# Designing an antibody Fv against a Dabb family protein

The target is a Dabb family protein from an Acidimicrobiaceae bacterium: MIRHVVNFRFNAGTTDEMVSALSAALETLSDQIQGIRNFTHGKDLGLWPEGSNYSYTVIAEFDTEESYRAYAADPYHQEVIRKYLLPILKDRAAVQFEA

The starting Fv, with heavy (HC) and light (LC) chains each numbered sequentially: VH: EVQLQQSGAELVKPGASVKLSCTASGFIFEVYYMHWVKQRPEQGLEWIGRILALNGNIKYDPKFQGKATITADTSSNTAYLQLSSLTSEDTAVYYCARGGPRLYWGQGTTLTVSS VL: DIVLTQSQKFMSTSVGDRVSVTCKASQNVGNKLAWYQQKPGQSPKALIYSASTRASGVPDRFTGSGSGTDFTLTISNVQSEDLAEYFCQQNNRLPLTFGGGTKLEIK

Predicted starting complex, target first:
Amino acid sequence: MIRHVVNFRFNAGTTDEMVSALSAALETLSDQIQGIRNFTHGKDLGLWPEGSNYSYTVIAEFDTEESYRAYAADPYHQEVIRKYLLPILKDRAAVQFEA
Amino acid sequence: EVQLQQSGAELVKPGASVKLSCTASGFIFEVYYMHWVKQRPEQGLEWIGRILALNGNIKYDPKFQGKATITADTSSNTAYLQLSSLTSEDTAVYYCARGGPRLYWGQGTTLTVSS
Amino acid sequence: DIVLTQSQKFMSTSVGDRVSVTCKASQNVGNKLAWYQQKPGQSPKALIYSASTRASGVPDRFTGSGSGTDFTLTISNVQSEDLAEYFCQQNNRLPLTFGGGTKLEIK
């Protein structure tokens, strides 16, 4: 089991509508891409001082490293990133680990 | 505010085709599934199909394969339902709906197929 | 296809009463069940989604319960404006399917 965890920090001036569009697009990934075993995403709760946490996280699980690589290269996934994430993305941090 | 505005009532003859429209506002159209649902008083609600405009993915209920054609136009935020070879069985109210854990419904379009 | 059965097609009640509308799914749908109210001549309006979450603006006299295959919409303190048909709907699997509806009449 490969677990992919990625955190996003959004640009200043990112609106709630922009985040909602990203969230809606990310929600379609598990329907549109084969091989995703579990897919969870959401906004930071604001439990720590402003600026200390990332803004948003995605956690995805895959049976194999091959399934993860297929997801990462998937044209639909890349289109979602290009259109809904990159315009609002300031910073990202990611890890893939065996669970 | 999510809003779905559907085209007006249609009266058509058997054998013709019709194209119904549903214009969306208040949300980013292309990232939500847009559904079509048929309602008849005695048969209830029947799901026709859905489209995701972002990638053009469409799914139909097998009962409507060949009868219904769903399309979308992202430039106008509009989903379409085309019904072909109309018969009296196609007389119904047709709803568009934005998908999710719950549906957000349009006001419906009444289609009457009469000779 | 997942069949949703609402065994009571008609219910008659009085203002102030409590009524329960049931919905049984032919397969486990988890919590992916919604309830709609449809008044004559109108489109459906969401009351409950995810089995028990009330939609925005819906009075708290409407409550949803259940999971898996057995679901209930409860209307406490029924009001005259609750005259409507009530449908369940699942979105666990395509095709989306709907219950046959329960018509609530107010005496």

All structures and effects on binding described here are computed predictions, not measurements.

## 1. HC N55W

The change HC N55W, in CDR-H2, was computed to be unfavorable against the starting design, the first reference. Asn55 had hydrogen-bonded to target Gln32 and packed against target Tyr76. With tryptophan, no reliable complex emerged, perhaps because the bulky ring could not reproduce the small amide's bond.

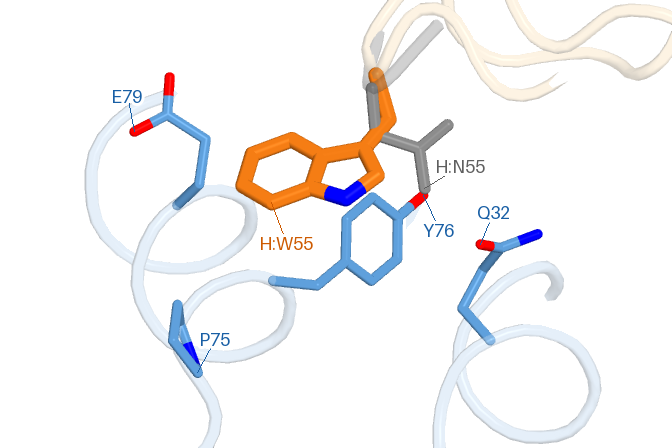
HC N55W near target Gln32, Pro75, Tyr76 and Glu79, with the old side chain gray, the new one orange and the target blue. Dashes in these pictures mark polar contacts in a single prediction; some don't hold up in repeat predictions, and the text doesn't count them.

## 2. HC L52Y

HC L52Y, in the same loop, came out behind in the prediction. Leu52 had rested against Thr28 and Gln32 on a target helix. The tyrosine design could not be placed confidently, suggesting limited room for a longer, rigid side chain.

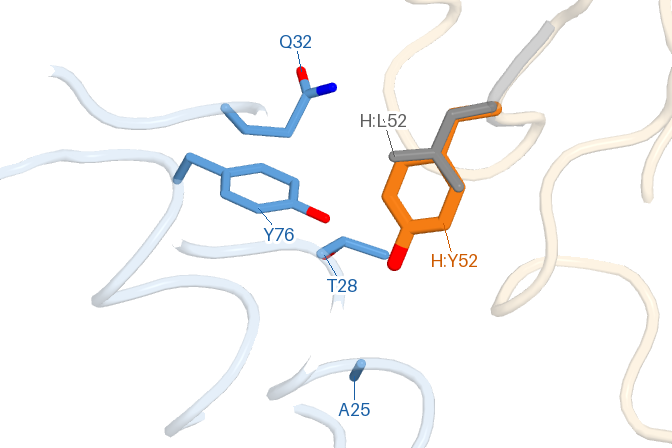
HC L52Y laid onto the reference pose, with target Ala25, Thr28, Gln32 and Tyr76.

## 3. HC L52Q

With HC L52Q, predicted binding was reduced, and the pose was again uncertain. Glutamine is close to leucine in size but polar, so the contact with target Thr28 and Gln32 probably depended on nonpolar character as well as fit.

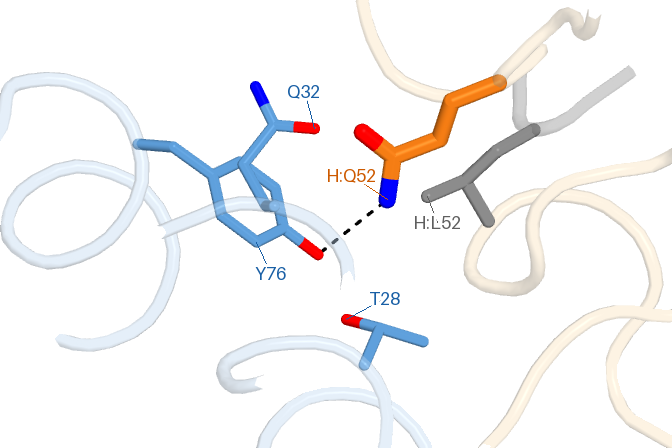
HC L52Q beside target Thr28, Gln32 and Tyr76.

## 4. HC G100K

HC G100K, in CDR-H3, gave a predicted gain and became the reference. Glycine had made no lasting contact, whereas lysine grazed target Glu27. A positive charge may have suited that acidic neighborhood, though so light a touch explained little.

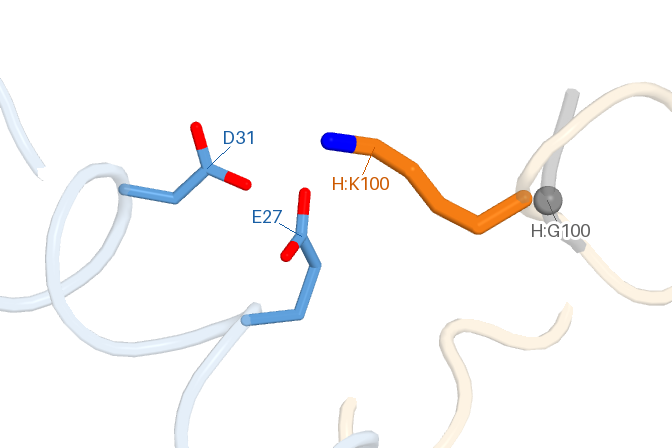
HC G100K with target Glu27 and Asp31.

## 5. HC L52Q and HC N55Q

Together, HC L52Q and HC N55Q produced a large predicted loss. Leu52 and Asn55 had both engaged target Gln32, and without them no dependable pose remained. L52Q had already been unfavorable alone, but the cost of lengthening the amide at HC 55 was not isolated.

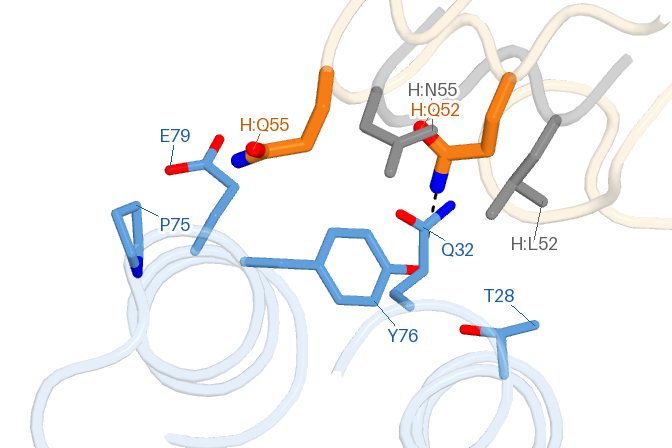
HC L52Q and N55Q with target Thr28, Gln32, Pro75, Tyr76 and Glu79.

## 6. HC I58T

HC I58T left predicted binding essentially unchanged and was not kept. Neither side chain at this CDR-H2 position made steady contact with the target. HC Leu52 picked up packing against target Tyr76, without evident benefit.

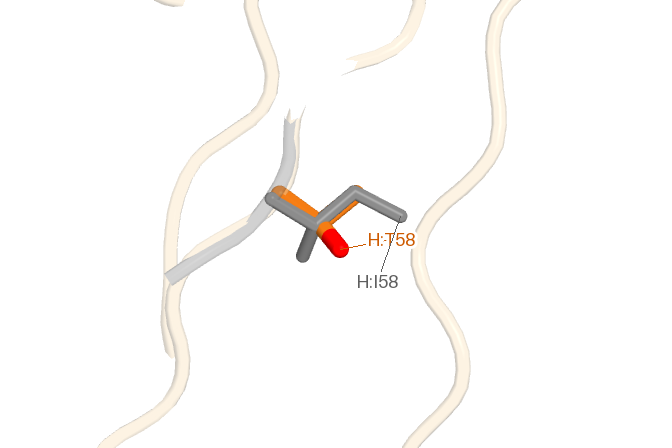
HC I58T, with no target residue close enough to be drawn.

## 7. HC Y32V

HC Y32V, in CDR-H1, was expected to hurt. Tyr32 had packed against target Ala24, which the shorter valine apparently could not reach. New contacts elsewhere, HC Leu52 with target Tyr76 and a salt bridge from HC Lys100 to target Asp31, did not compensate.

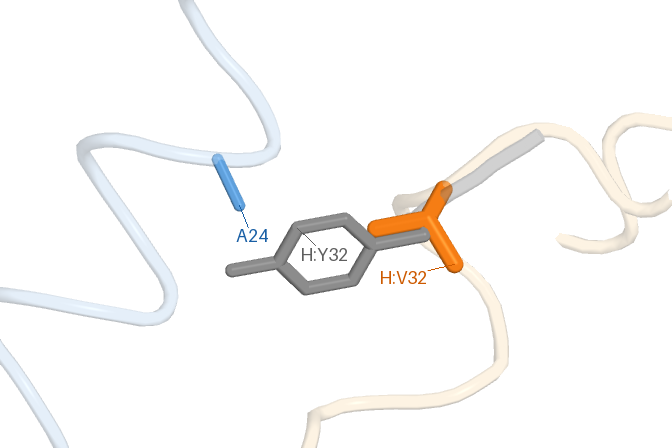
HC Y32V beside target Ala24.

## 8. HC E30G and HC L52V

The pair HC E30G and HC L52V came out far behind in the prediction. Glu30 had formed a salt bridge with target Lys83 and both hydrogen-bonded to and packed against target Tyr84. Glycine removed that side chain, while valine shortened the one facing target Thr28 and Gln32. The complex became uncertain, and either change could have been responsible.

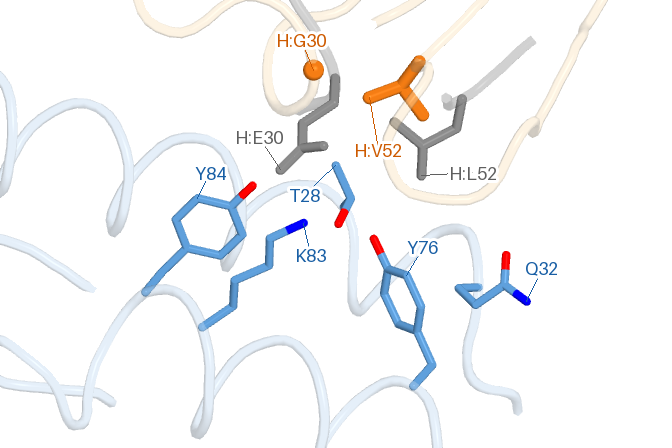
HC E30G and L52V with target Thr28, Gln32, Tyr76, Lys83 and Tyr84.

## 9. HC K100Y and LC N91S

HC K100Y with LC N91S was computed to be favorable, and both entered the reference. Where lysine had only brushed target Glu27, tyrosine lay against Ser23, Ala24 and Glu27. HC Val31 also gained contact with target Ala21. LC 91, in CDR-L3, had no stable contact before or after. A flat ring covering the helix was a plausible explanation, but the two changes were not separated.

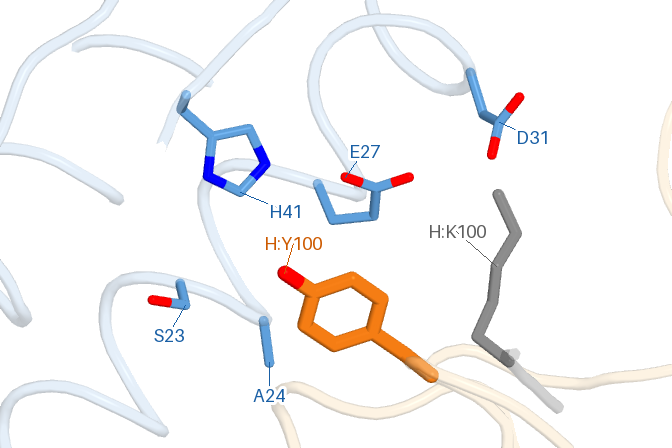
HC K100Y with target Ser23, Ala24, Glu27, Asp31 and His41.

## 10. HC L52D

For HC L52D, predicted binding was sharply reduced, with no trustworthy pose. Aspartate replaced leucine's packing surface for target Thr28 and Gln32 with a short, charged group. Shielding that charge from water would likely be costly.

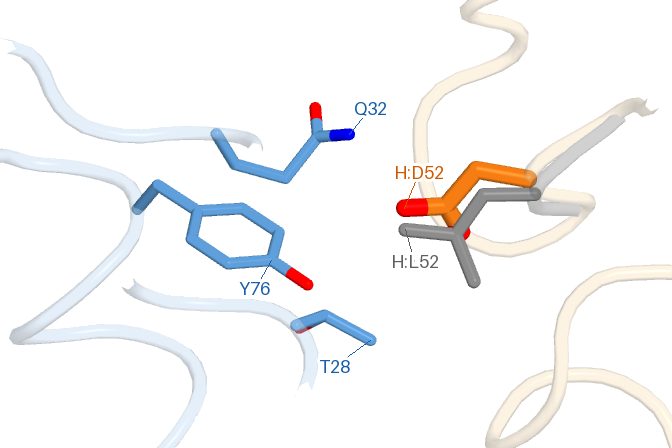
HC L52D laid onto the reference pose, with target Thr28, Gln32 and Tyr76.

## 11. HC Y32L

HC Y32L was computed to be strongly unfavorable. Tyrosine had covered target Ala24, and the leucine design found no convincing placement. Together with the valine result, this suggested that hydrophobicity could not substitute for tyrosine's shape and reach.

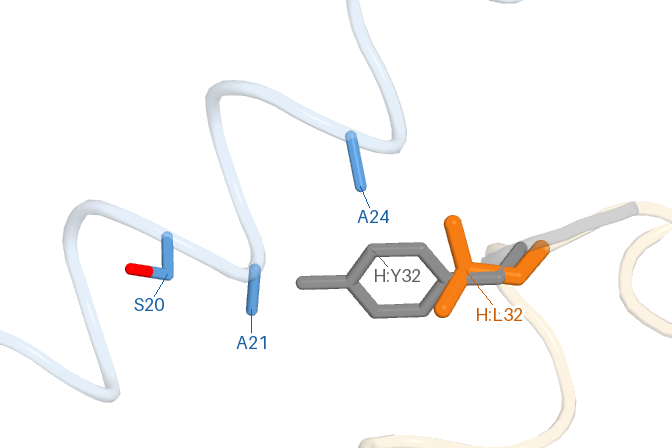
HC Y32L with target Ser20, Ala21 and Ala24.

## 12. HC V31P

HC V31P, in CDR-H1, brought a large predicted gain and became the reference. Proline touched the same target residues as valine: Ala21, Ala24, Ala25 and Tyr84. The new packing arose elsewhere, from HC Tyr32 to target Ala21, HC Tyr33 to target Asp31, and HC Leu54 to target Lys83. Proline restricts the backbone, so it may have held the loop in a shape that seated the Fv more closely.

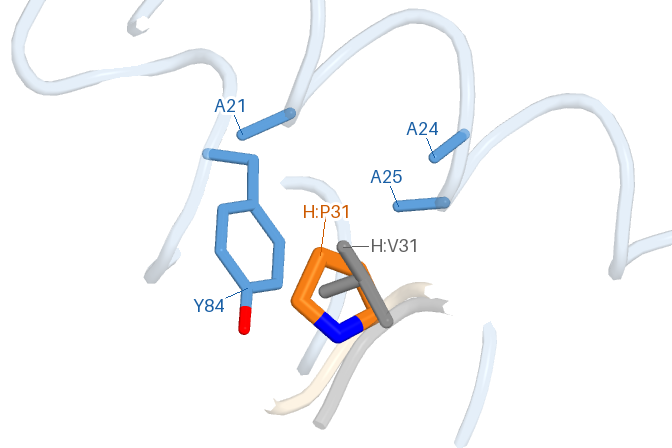
HC V31P with target Ala21, Ala24, Ala25 and Tyr84.

## 13. HC G26S and HC Y100W

Combining HC G26S and HC Y100W led to a predicted loss. Tryptophan kept tyrosine's contacts and also reached His41 on a target strand, while serine lost glycine's faint contact with target Glu17. The hydrogen bond from HC Glu30 to target Tyr84 disappeared, as did HC Leu54's packing against target Lys83. Either change might have shifted the Fv, offsetting the wider local contact.

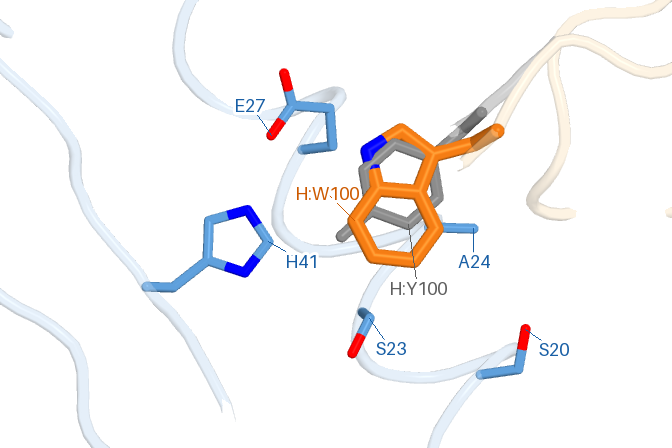
HC Y100W with target Ser20, Ser23, Ala24, Glu27 and His41.

## 14. HC E30W and HC L52Y

HC E30W plus HC L52Y was expected to hurt greatly. Tryptophan could not supply Glu30's salt bridge to target Lys83, and L52Y, facing target Thr28 and Gln32, had been unfavorable alone. No pose was well supported, and the share due to E30W remained unknown.

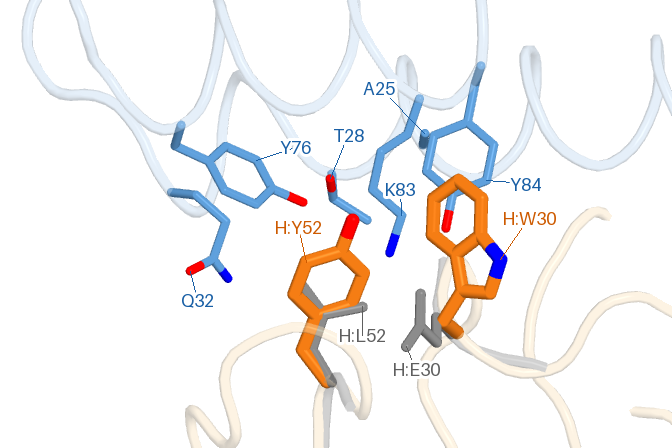
HC E30W and L52Y laid onto the reference pose, with target Ala25, Thr28, Gln32, Tyr76, Lys83 and Tyr84.

## 15. HC Y32K and HC Y100I

The design carrying HC Y32K and HC Y100I fell far behind in the prediction. In the reference, Tyr32 hydrogen-bonded to the backbone of target Ser20 and packed against Ala21 and Ala24. Lysine retained only the Ala24 contact, and isoleucine kept none of Tyr100's contacts. HC Pro31, Tyr33 and Leu54 also lost packing against target Ala21, Asp31 and Lys83, respectively. Removing both rings seemed to loosen the whole interface.

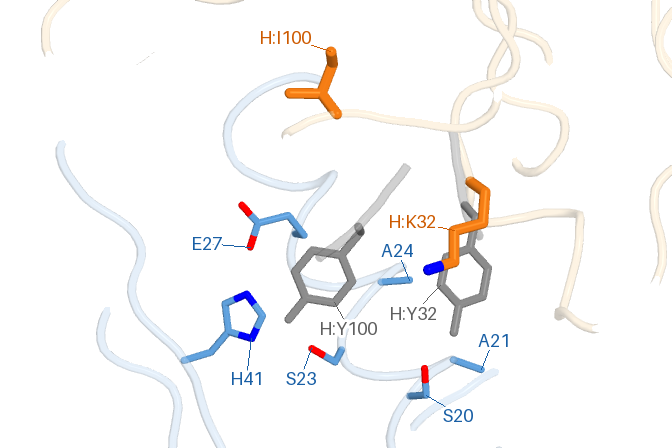
HC Y32K and Y100I with target Ser20, Ala21, Ser23, Ala24, Glu27 and His41.

## 16. HC Y100L

On its own, HC Y100L reduced predicted binding. Leucine, like isoleucine, did not hold tyrosine's contacts with target Ser23, Ala24 and Glu27. A branched, purely nonpolar side chain seemed poorly matched to this partly polar patch.

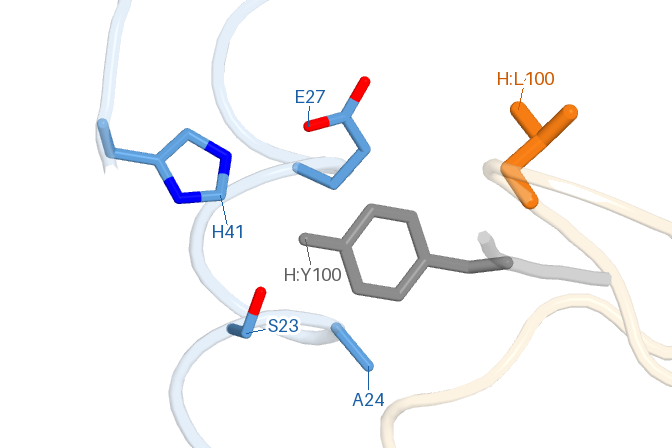
HC Y100L with target Ser23, Ala24, Glu27 and His41.

## 17. HC Y100Q and LC N92L

HC Y100Q with LC N92L came out about level in the prediction, so the reference stayed. Glutamine lost target Ser23 but packed against Ala24 and Glu27 and hydrogen-bonded to the Ala24 backbone. LC 92 stayed off the target. The new bond may have offset the losses, which included HC Glu30's hydrogen bond to target Tyr84 and HC Tyr32's packing against target Ala21.

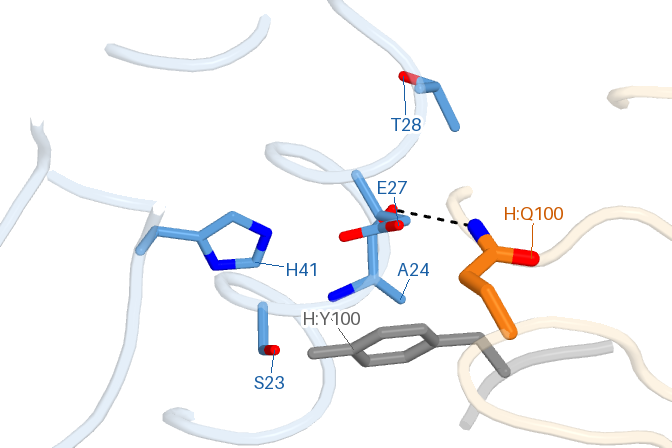
HC Y100Q with target Ser23, Ala24, Glu27, Thr28 and His41.

## 18. HC F27Y

HC F27Y, in CDR-H1, made no appreciable difference to predicted binding and was not adopted. Both rings only skimmed target Glu17, so the added hydroxyl apparently had little to do.

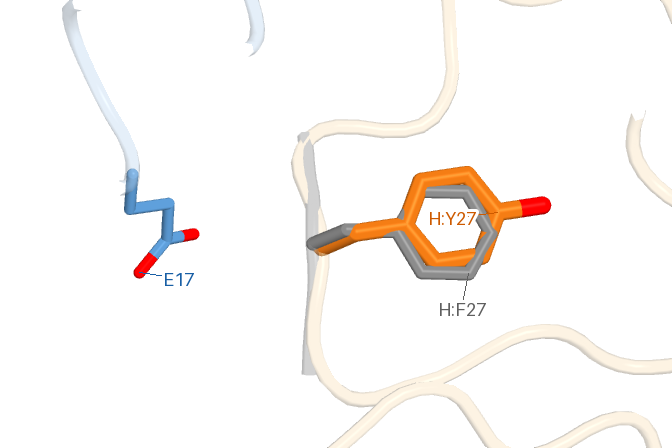
HC F27Y beside target Glu17.

## The resulting Fv and what the target favors

The best design overall was design 12, carrying HC V31P, HC G100Y and LC N91S. It came out far ahead of the start in the prediction, with a confidently modelled interface.

Its sequences were: VH: EVQLQQSGAELVKPGASVKLSCTASGFIFEPYYMHWVKQRPEQGLEWIGRILALNGNIKYDPKFQGKATITADTSSNTAYLQLSSLTSEDTAVYYCARGYPRLYWGQGTTLTVSS VL: DIVLTQSQKFMSTSVGDRVSVTCKASQNVGNKLAWYQQKPGQSPKALIYSASTRASGVPDRFTGSGSGTDFTLTISNVQSEDLAEYFCQQSNRLPLTFGGGTKLEIK

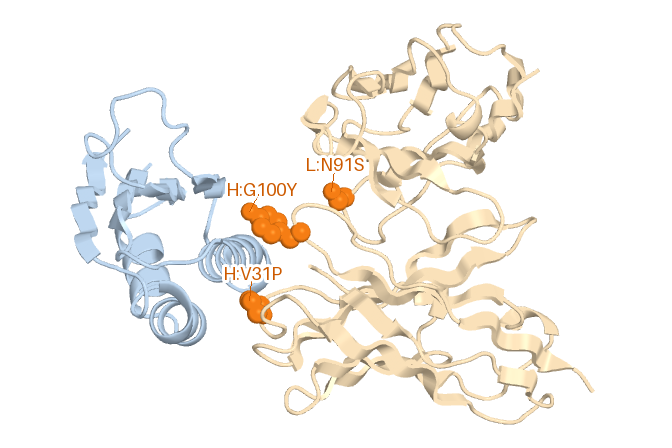
The whole final complex, with the target pale blue, the binder pale orange and side chains differing from the start as orange spheres.

The predictions favored HC loops fitted closely to the target's helices. Over target Ala21, Ala24 and Ala25, they favored compact, rigid proline at HC 31 beside tyrosine at HC 32. At HC 100, facing target Ser23, Ala24 and Glu27, they favored reach combined with a polar group: tyrosine, or possibly glutamine.

Around target Thr28 and Gln32, the preference was for nonpolar leucine at HC 52 and the small amide of asparagine at HC 55. HC Glu30 paired with target Lys83 and Tyr84, although it was never changed alone. The modelled interface also included untested contacts: HC Ile28 with target Glu17 and Ala21, HC Tyr33 and Arg50 with target Asp31, HC Leu54 with target Tyr76, Lys83 and Tyr84, and HC Asn57 with target Gln32.

The predictions argued against aromatic, polar or acidic replacements at HC 52, tryptophan at HC 55, and branched aliphatic side chains at HC 32 or HC 100.